Side-chain changes in a minibinder for a helix-turn-helix protein domain

Target, a helix-turn-helix protein domain: MPKRLDTSYHKRMLASRMEDPEFRAEYKRARREIDQVDSVVRQLDELREAAGLSKAELARRIGRDPSSIRRLFTAQANPELLLVASIAEDLDAEVRIVPRSTGRRRKAAA

Starting binder, 66 residues: SKEFDEAEKEVKKTKKQYEALGGKSELIERILNKAQKVIDGANSPAAARVLAIYYSFAVQMVLKLE

Co-folded model of the target and the binder:
Amino acid sequence: MPKRLDTSYHKRMLASRMEDPEFRAEYKRARREIDQVDSVVRQLDELREAAGLSKAELARRIGRDPSSIRRLFTAQANPELLLVASIAEDLDAEVRIVPRSTGRRRKAAA
Amino acid sequence: SKEFDEAEKEVKKTKKQYEALGGKSELIERILNKAQKVIDGANSPAAARVLAIYYSFAVQMVLKLE
Repeated sequence: MPKRLDTSYHKRMLASRMEDPEFRAEYKRARREIDQVDSVVRQLDELREAAGLSKAELARRIGRDPSSIRRLFTAQANPELLLVASIAEDLDAEVRIVPRSTGRRRKAAA
Repeated sequence: SKEFDEAEKEVKKTKKQYEALGGKSELIERILNKAQKVIDGANSPAAARVLAIYYSFAVQMVLKLE
């Protein structure tokens, strides 16, 4: 059985480096990138479920290997954009890039 | 820097654990590859910060596999 990963260095390193505002900003930016990928994959999985398709059925419809599609939805995947587009197209969905508003506040700062 | 060297050592331990668990996460592999690219470059304070970020993500993702 594999040993558990020792996290003592990780805890010390992160506690120290998060005091640095530049590190904190870079860390948050990188985390948001990962979170966006995860959000896209979860949305595709929800659309697949709503369509009543198994992961293997979806894979066949888009010409992909079933084990790769199963890993997409159960392992922390990083799919190519073309794969995301192929799945979205098959599920009658579109990919949209929406700019963040700098604040959802309804009052202009005035 | 010493912090770069320590992070490099810990990335190697993290990669080893990932492989022992079966090694089937494309996202973990991508993060580890990014860390490796930093390791293969110059040891600078900026590189040490980037390496620390990728190392931290890799550790957290591998812990979810355990």

The binder's third helix lies across a helical surface formed by target Y9, H10, M13, F23, Y27, A30, R31 and I34. Its first helix reaches target Y9 and the N-terminal segment around target L5, while its second meets the loop around target Q76. Below, target residues are always marked as such, and all others belong to the binder. Every structure and outcome here is computed rather than measured, so the effects are plausible but unconfirmed.

Q: What happens when the starting design receives E10M and I53T?

A: The pair is predicted to be severely damaging, and the start remains the best design so far. Originally E10 rests against target Y9, and I53 sits among target F23, E26 and Y27. The variant has no reliable modelled placement. A smaller, polar threonine probably suits that aromatic patch poorly, though the two changes cannot be separated.

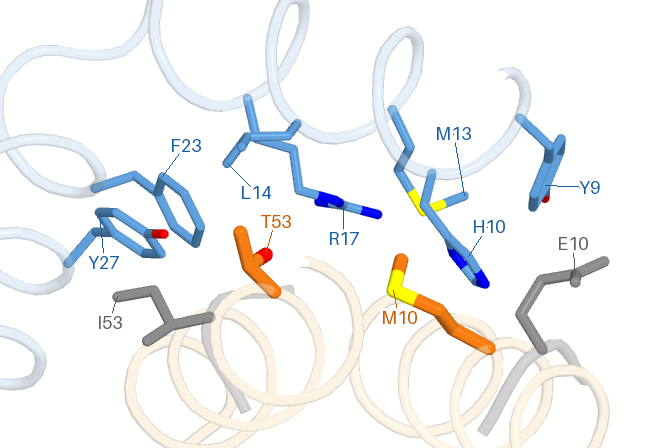
I53T and E10M near target Y9, F23 and Y27, with old side chains gray, new ones orange and target residues blue. Only one of the repeated predictions is pictured each time, with dashes for its possible hydrogen bonds; only those that persist from model to model count as bonds in the text.

Q: How do Q17R and E26P fare together?

A: They are predicted to be advantageous, and both are carried forward. R17 keeps glutamine's hydrogen bond to the backbone of target K3 and adds one to that of target P2. In helix 2, E26 only grazes the target loop, whereas P26 lies against target F73 and T74. Backbone bonds to target Q76 disappear, while L27 meets target D38 and R30 forms a salt bridge with it. This reseating of helix 2 may explain the gain, but neither change is tested alone.

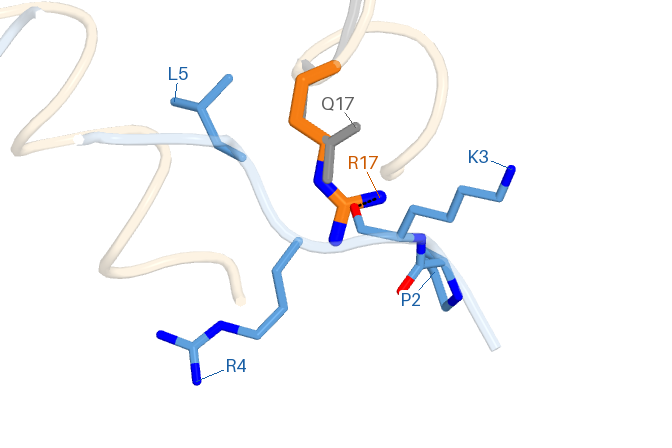
Q17R beside target P2, K3, R4 and L5, with the old binder overlaid on the new pose.

Q: What about R17Q with L27K?

A: This variant is predicted to be highly damaging and is dropped. Beforehand, R17 bonds to the target's N-terminal backbone and L27 leans on target D38; afterwards, no dependable arrangement emerges. Since the starting design accommodates Q17, lysine is the likelier cause. Even near an acidic residue, position 27 may need leucine's nonpolar shape more than a positive charge.

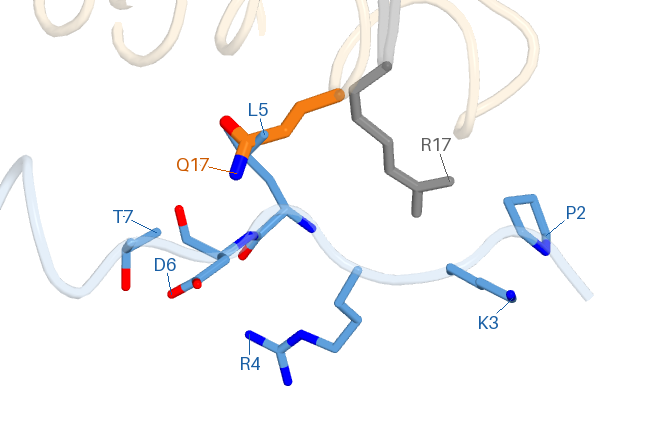
R17Q beside target P2 through T7, with the variant overlaid on the earlier pose.

Q: What is the effect of R17K, Y55L and F57S?

A: The prediction is strongly damaging, so none is kept. In the best design so far, R17 lies along the target's N-terminus, Y55 covers target Y9, H10 and M13, and F57 covers target Y27, A30 and R31. The variant cannot be placed with confidence. Stripping both rings from helix 3 probably matters more than exchanging one positive side chain for another.

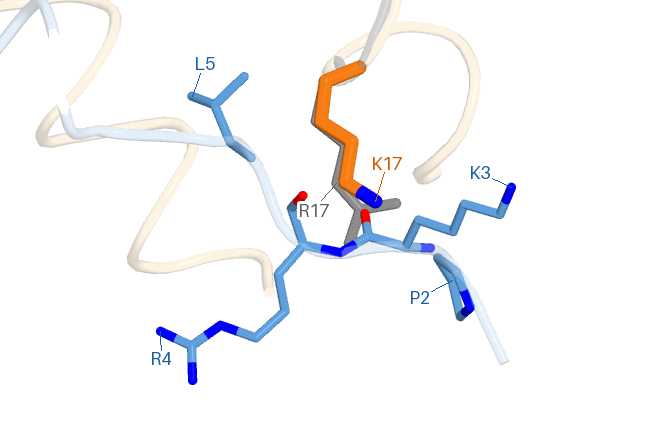
R17K near target P2, K3, R4 and L5, shown on the earlier pose.

Q: What does A7L do on its own?

A: It is predicted to be highly advantageous and joins the best design so far. From helix 1, alanine scarcely reaches target Y9, while leucine is long enough to press against the ring. Covering that aromatic surface is a plausible source of the gain. Farther away, R30 settles against target I34, V37 and A75, although P26 draws back from target T74.

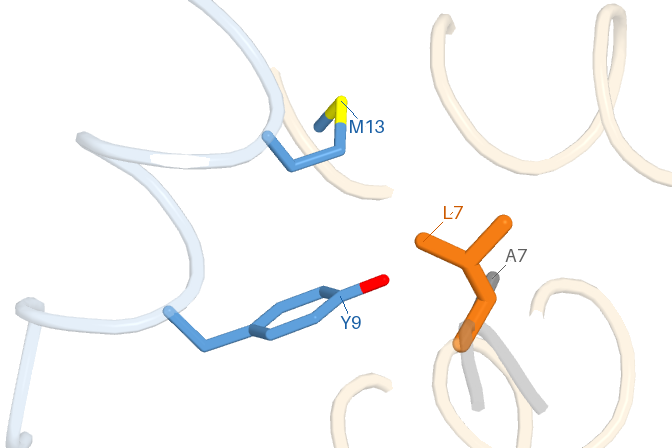
A7L with target Y9 and M13.

Q: How does the design respond to I31L?

A: This change is predicted to be very damaging, and I31 stays. Isoleucine contacts target I34, but leucine finds no lasting partner. L27 also loses target D38, and R30 loses target I34 and V37. The two side chains are equal in size, so isoleucine's branch near the backbone may be what seats helix 2.

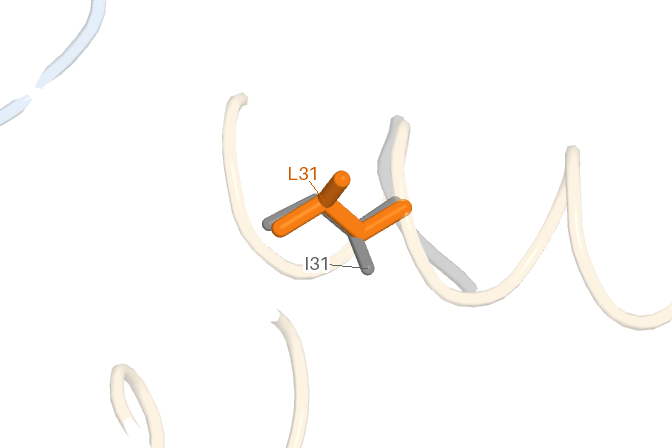
I31L with the old binder overlaid on the new pose, and no target residue near enough to draw.

Q: What follows from R30I and V59L?

A: Together they are predicted to be severely damaging, and both are discarded. R30 normally spans target I34, V37 and A75, and V59 fits against target L5 and H10. With no trustworthy structure for the variant, the cause is uncertain: isoleucine may lack arginine's reach, or leucine may crowd a space suited to valine.

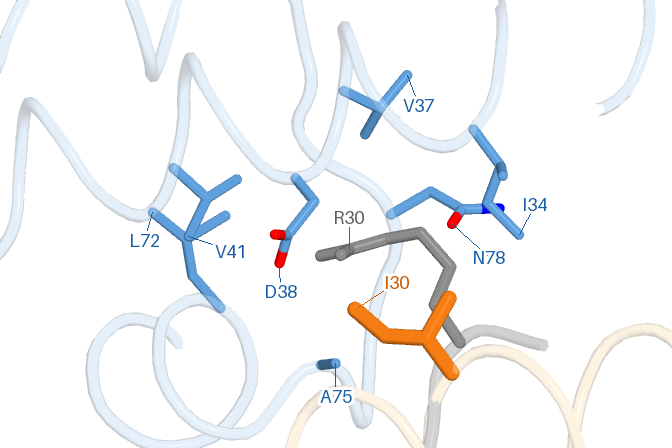
R30I on the earlier pose, among target residues including I34, V37, D38 and A75.

Q: Where do L7Y and E66D leave the design?

A: They are predicted to be tolerated, with essentially no net change, and are not adopted. Y7 retains leucine's contact with target Y9, reaches target M13 and hydrogen-bonds to target R17. E66 lies against target R4 and bonds to the backbone of target L5, whereas the shorter D66 merely brushes target R4. A gain and a loss may cancel, or both may be small.

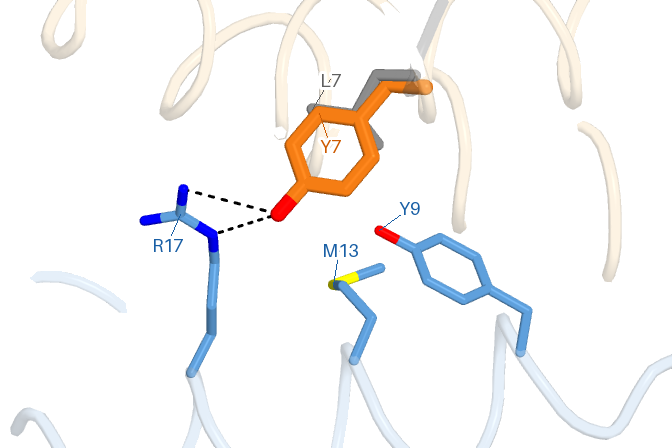
L7Y with target Y9, M13 and R17.

Q: What happens with R30K?

A: Although it preserves the charge, it is predicted to be strongly damaging, so R30 remains. Lysine gives up arginine's contacts with target I34, V37 and A75 and only skims target N78. Its neighbours L27, I31 and N33 lose contacts too. Arginine's length and broad, flat tip appear to matter here in a way that charge alone cannot replace.

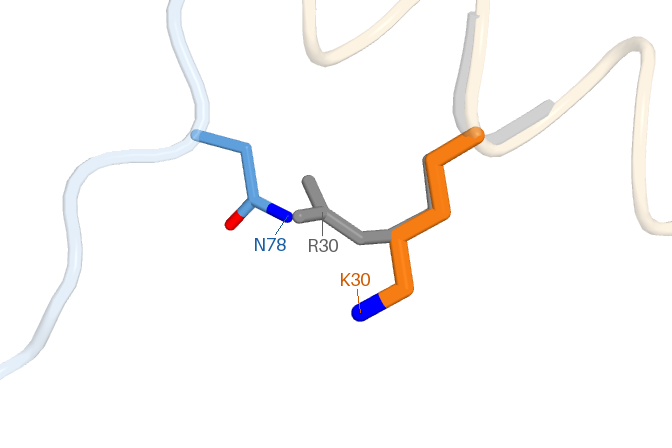
R30K near target N78, with the old binder overlaid on the new pose.

Q: How does a variant with P26V, Y55L and F57W compare?

A: It is predicted to be damaging and is set aside. V26 rests on target A75, which proline only grazes. W57 shifts from phenylalanine's site, leaving target Y27 and A30 for target I34 and D35 while still touching target R31. L55 keeps none of tyrosine's hold on target Y9, H10 and M13, and E6 and L7 also lose target Y9. Uncovering that patch is a likely cost, though no change is isolated.

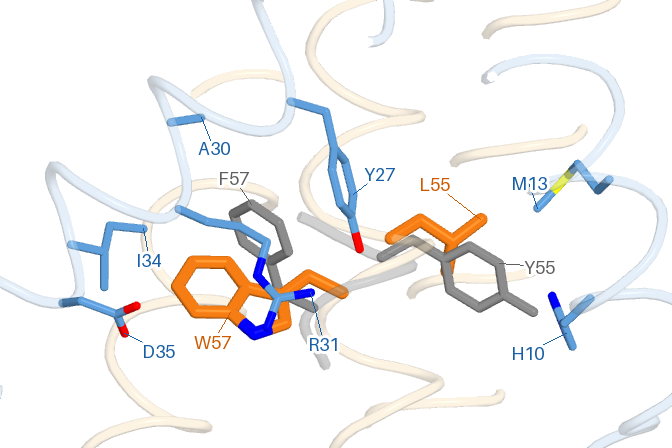
F57W and Y55L with target H10, M13, Y27, A30, R31, I34 and D35.

Q: And F57V alone?

A: The change is predicted to be highly damaging, and F57 is retained. Valine still touches target Y27 and R31 but no longer reaches target A30. Helix 2 also shifts, with R30 leaving target I34 and V37. The phenyl ring probably fills a space that helps set the position of the whole binder.

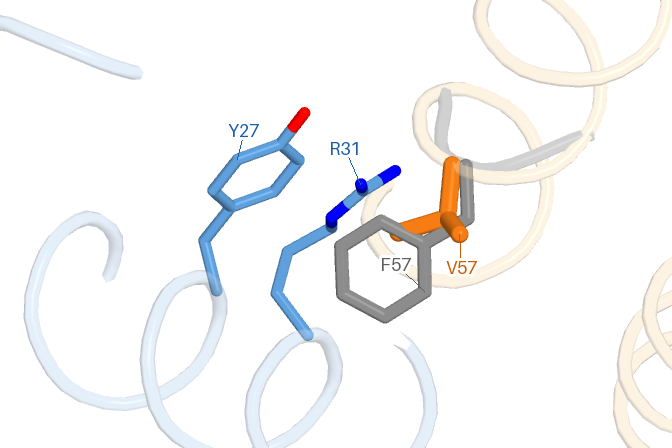
F57V beside target Y27 and R31, with the old binder overlaid on the new pose.

Q: What comes of T14V, R17Q and R49A?

A: The set is predicted to be tolerated, about level with the best design so far, and is not carried forward. V14 sits more firmly on target L5 than threonine does, and Q17 keeps the backbone bond to target K3 but not to target P2. A49 gives up arginine's salt bridges to target D20 and E26 and most of its contact with target F23, but also removes a positive charge near target R17. Those bridges seem dispensable, at least in this combination.

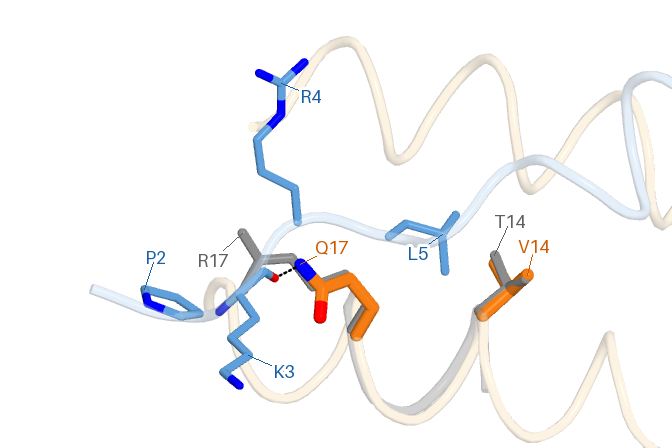
R17Q and T14V with target P2, K3, R4 and L5.

Q: What do R49M and Q60L do?

A: They are predicted to be very damaging, and neither is kept. M49 replaces the salt bridges with packing against target E22, F23 and E26. L60 touches target H10 but cannot make glutamine's hydrogen bond to target Y27, and R30 loses its packing as well. Because a variant with A49 is tolerated, losing the polar Q60 is the more probable cause.

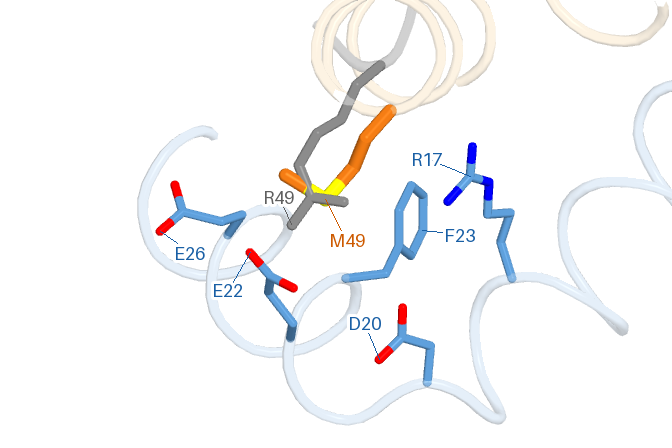
R49M with target R17, D20, E22, F23 and E26.

Q: What is the result of E10Q, R17Q and E29N?

A: This combination is predicted to be advantageous and becomes the best design so far. Q10 lies on target Y9 as glutamate does, without the charge. Q17 loses the bond to target P2 but still engages target K3 and L5. Where E29 hardly meets the target loop, N29 hydrogen-bonds to the backbone of target T74. An amide can donate a hydrogen bond that a carboxylate cannot, which may help, but the credit belongs to the group.

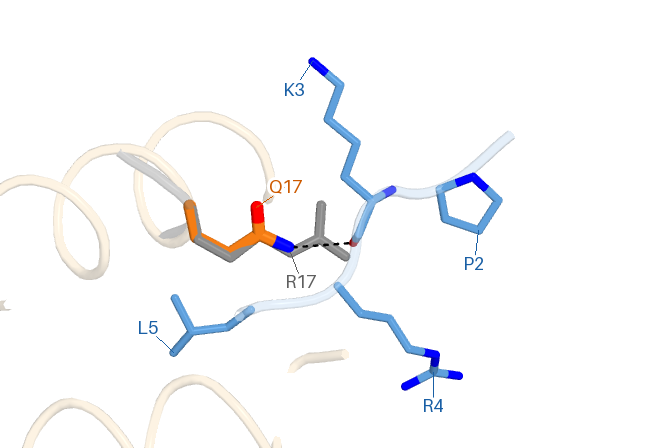
R17Q alongside target P2, K3, R4 and L5.

Q: How does V62I fare?

A: It is predicted to be severely damaging, so V62 stays. Isoleucine presses on target L5, which valine only brushes, and K13 gains a salt bridge to target D6. However, Q17 loses its bond to target K3, E66 loses target R4 and F57 loses target A30. The extra bulk may displace the target's N-terminal segment, though the contacts do not clearly explain so large an effect.

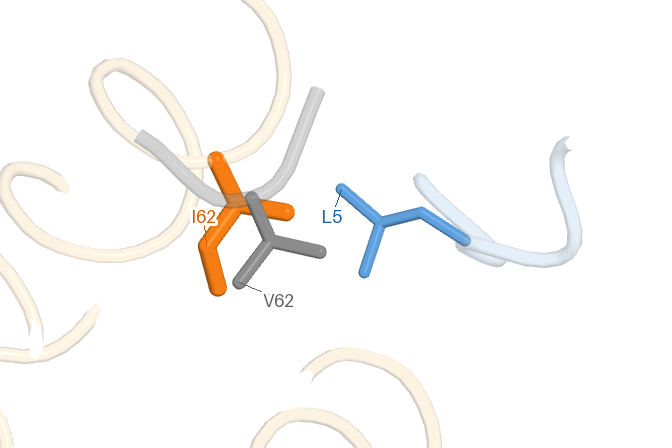
V62I next to target L5.

Q: What does F57V do now that Q10, Q17 and N29 are present?

A: Again it is predicted to be strongly damaging and is rejected. Valine holds target Y27 but loses phenylalanine's contacts with target A30 and R31. The bonds from Q17 and N29 to the target backbone also vanish, suggesting that an underfilled centre disturbs both edges of the site.

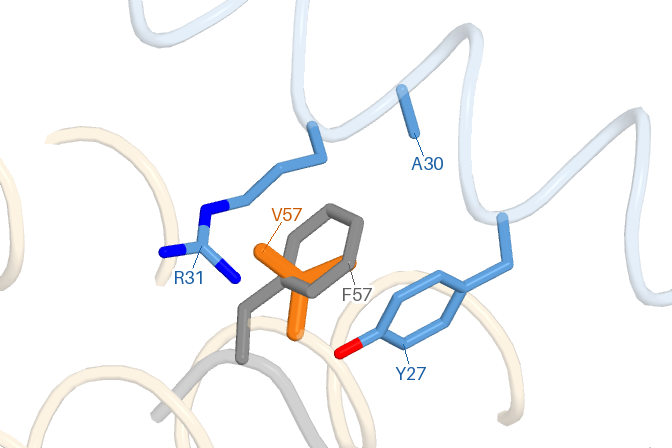
F57V with target Y27, A30 and R31.

Q: What about F57P?

A: Proline is predicted to be highly damaging, and F57 remains. No reliable complex emerges. Proline cannot match the phenyl ring's reach across target Y27, A30 and R31, and since it lacks a backbone amide hydrogen, it probably distorts helix 3 too.

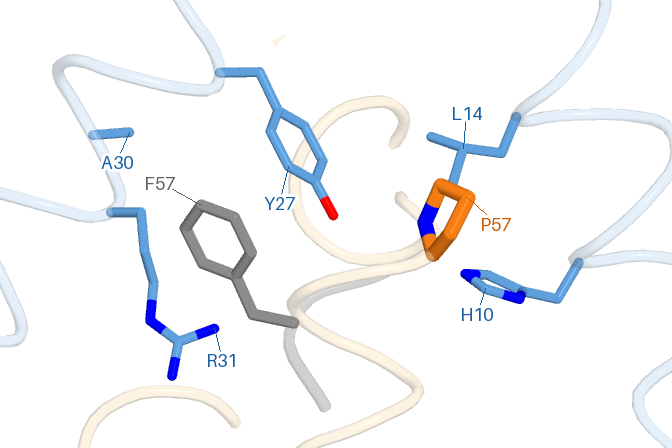
F57P on the earlier pose, near target H10, L14, Y27, A30 and R31.

The best design overall carries A7L, E10Q, E26P and E29N. It is predicted to be far better than the start, with a confidently modelled interface.

Its sequence: SKEFDELEKQVKKTKKQYEALGGKSPLINRILNKAQKVIDGANSPAAARVLAIYYSFAVQMVLKLE

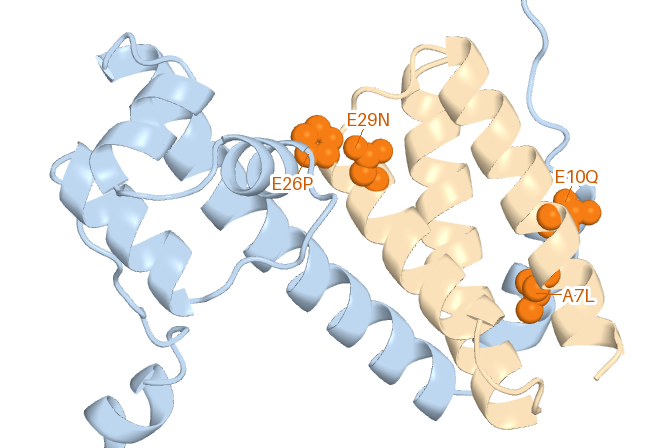
The whole final complex, with the target pale blue, the binder pale orange and side chains that differ from the start as orange spheres.

For this target, the predictions favor an aromatic core on helix 3, most clearly F57 against target Y27, A30 and R31. Combined changes also suggest keeping Y55 on target Y9, H10 and M13, a nonpolar I53 by target F23, and a polar Q60 bonded to target Y27. On helix 1, they favor a large side chain such as leucine at position 7 to cover target Y9, while position 17 accepts glutamine or arginine. On helix 2, they favor R30 and I31 against target I34, with less direct support for P26, L27 and N29. The salt bridges at position 49 appear less important.

The predictions disfavor small residues or proline at position 57 and, less certainly, lysine at position 27. They also warn against treating similar side chains as interchangeable, since R30K, I31L and V62I are each predicted to be strongly damaging on their own.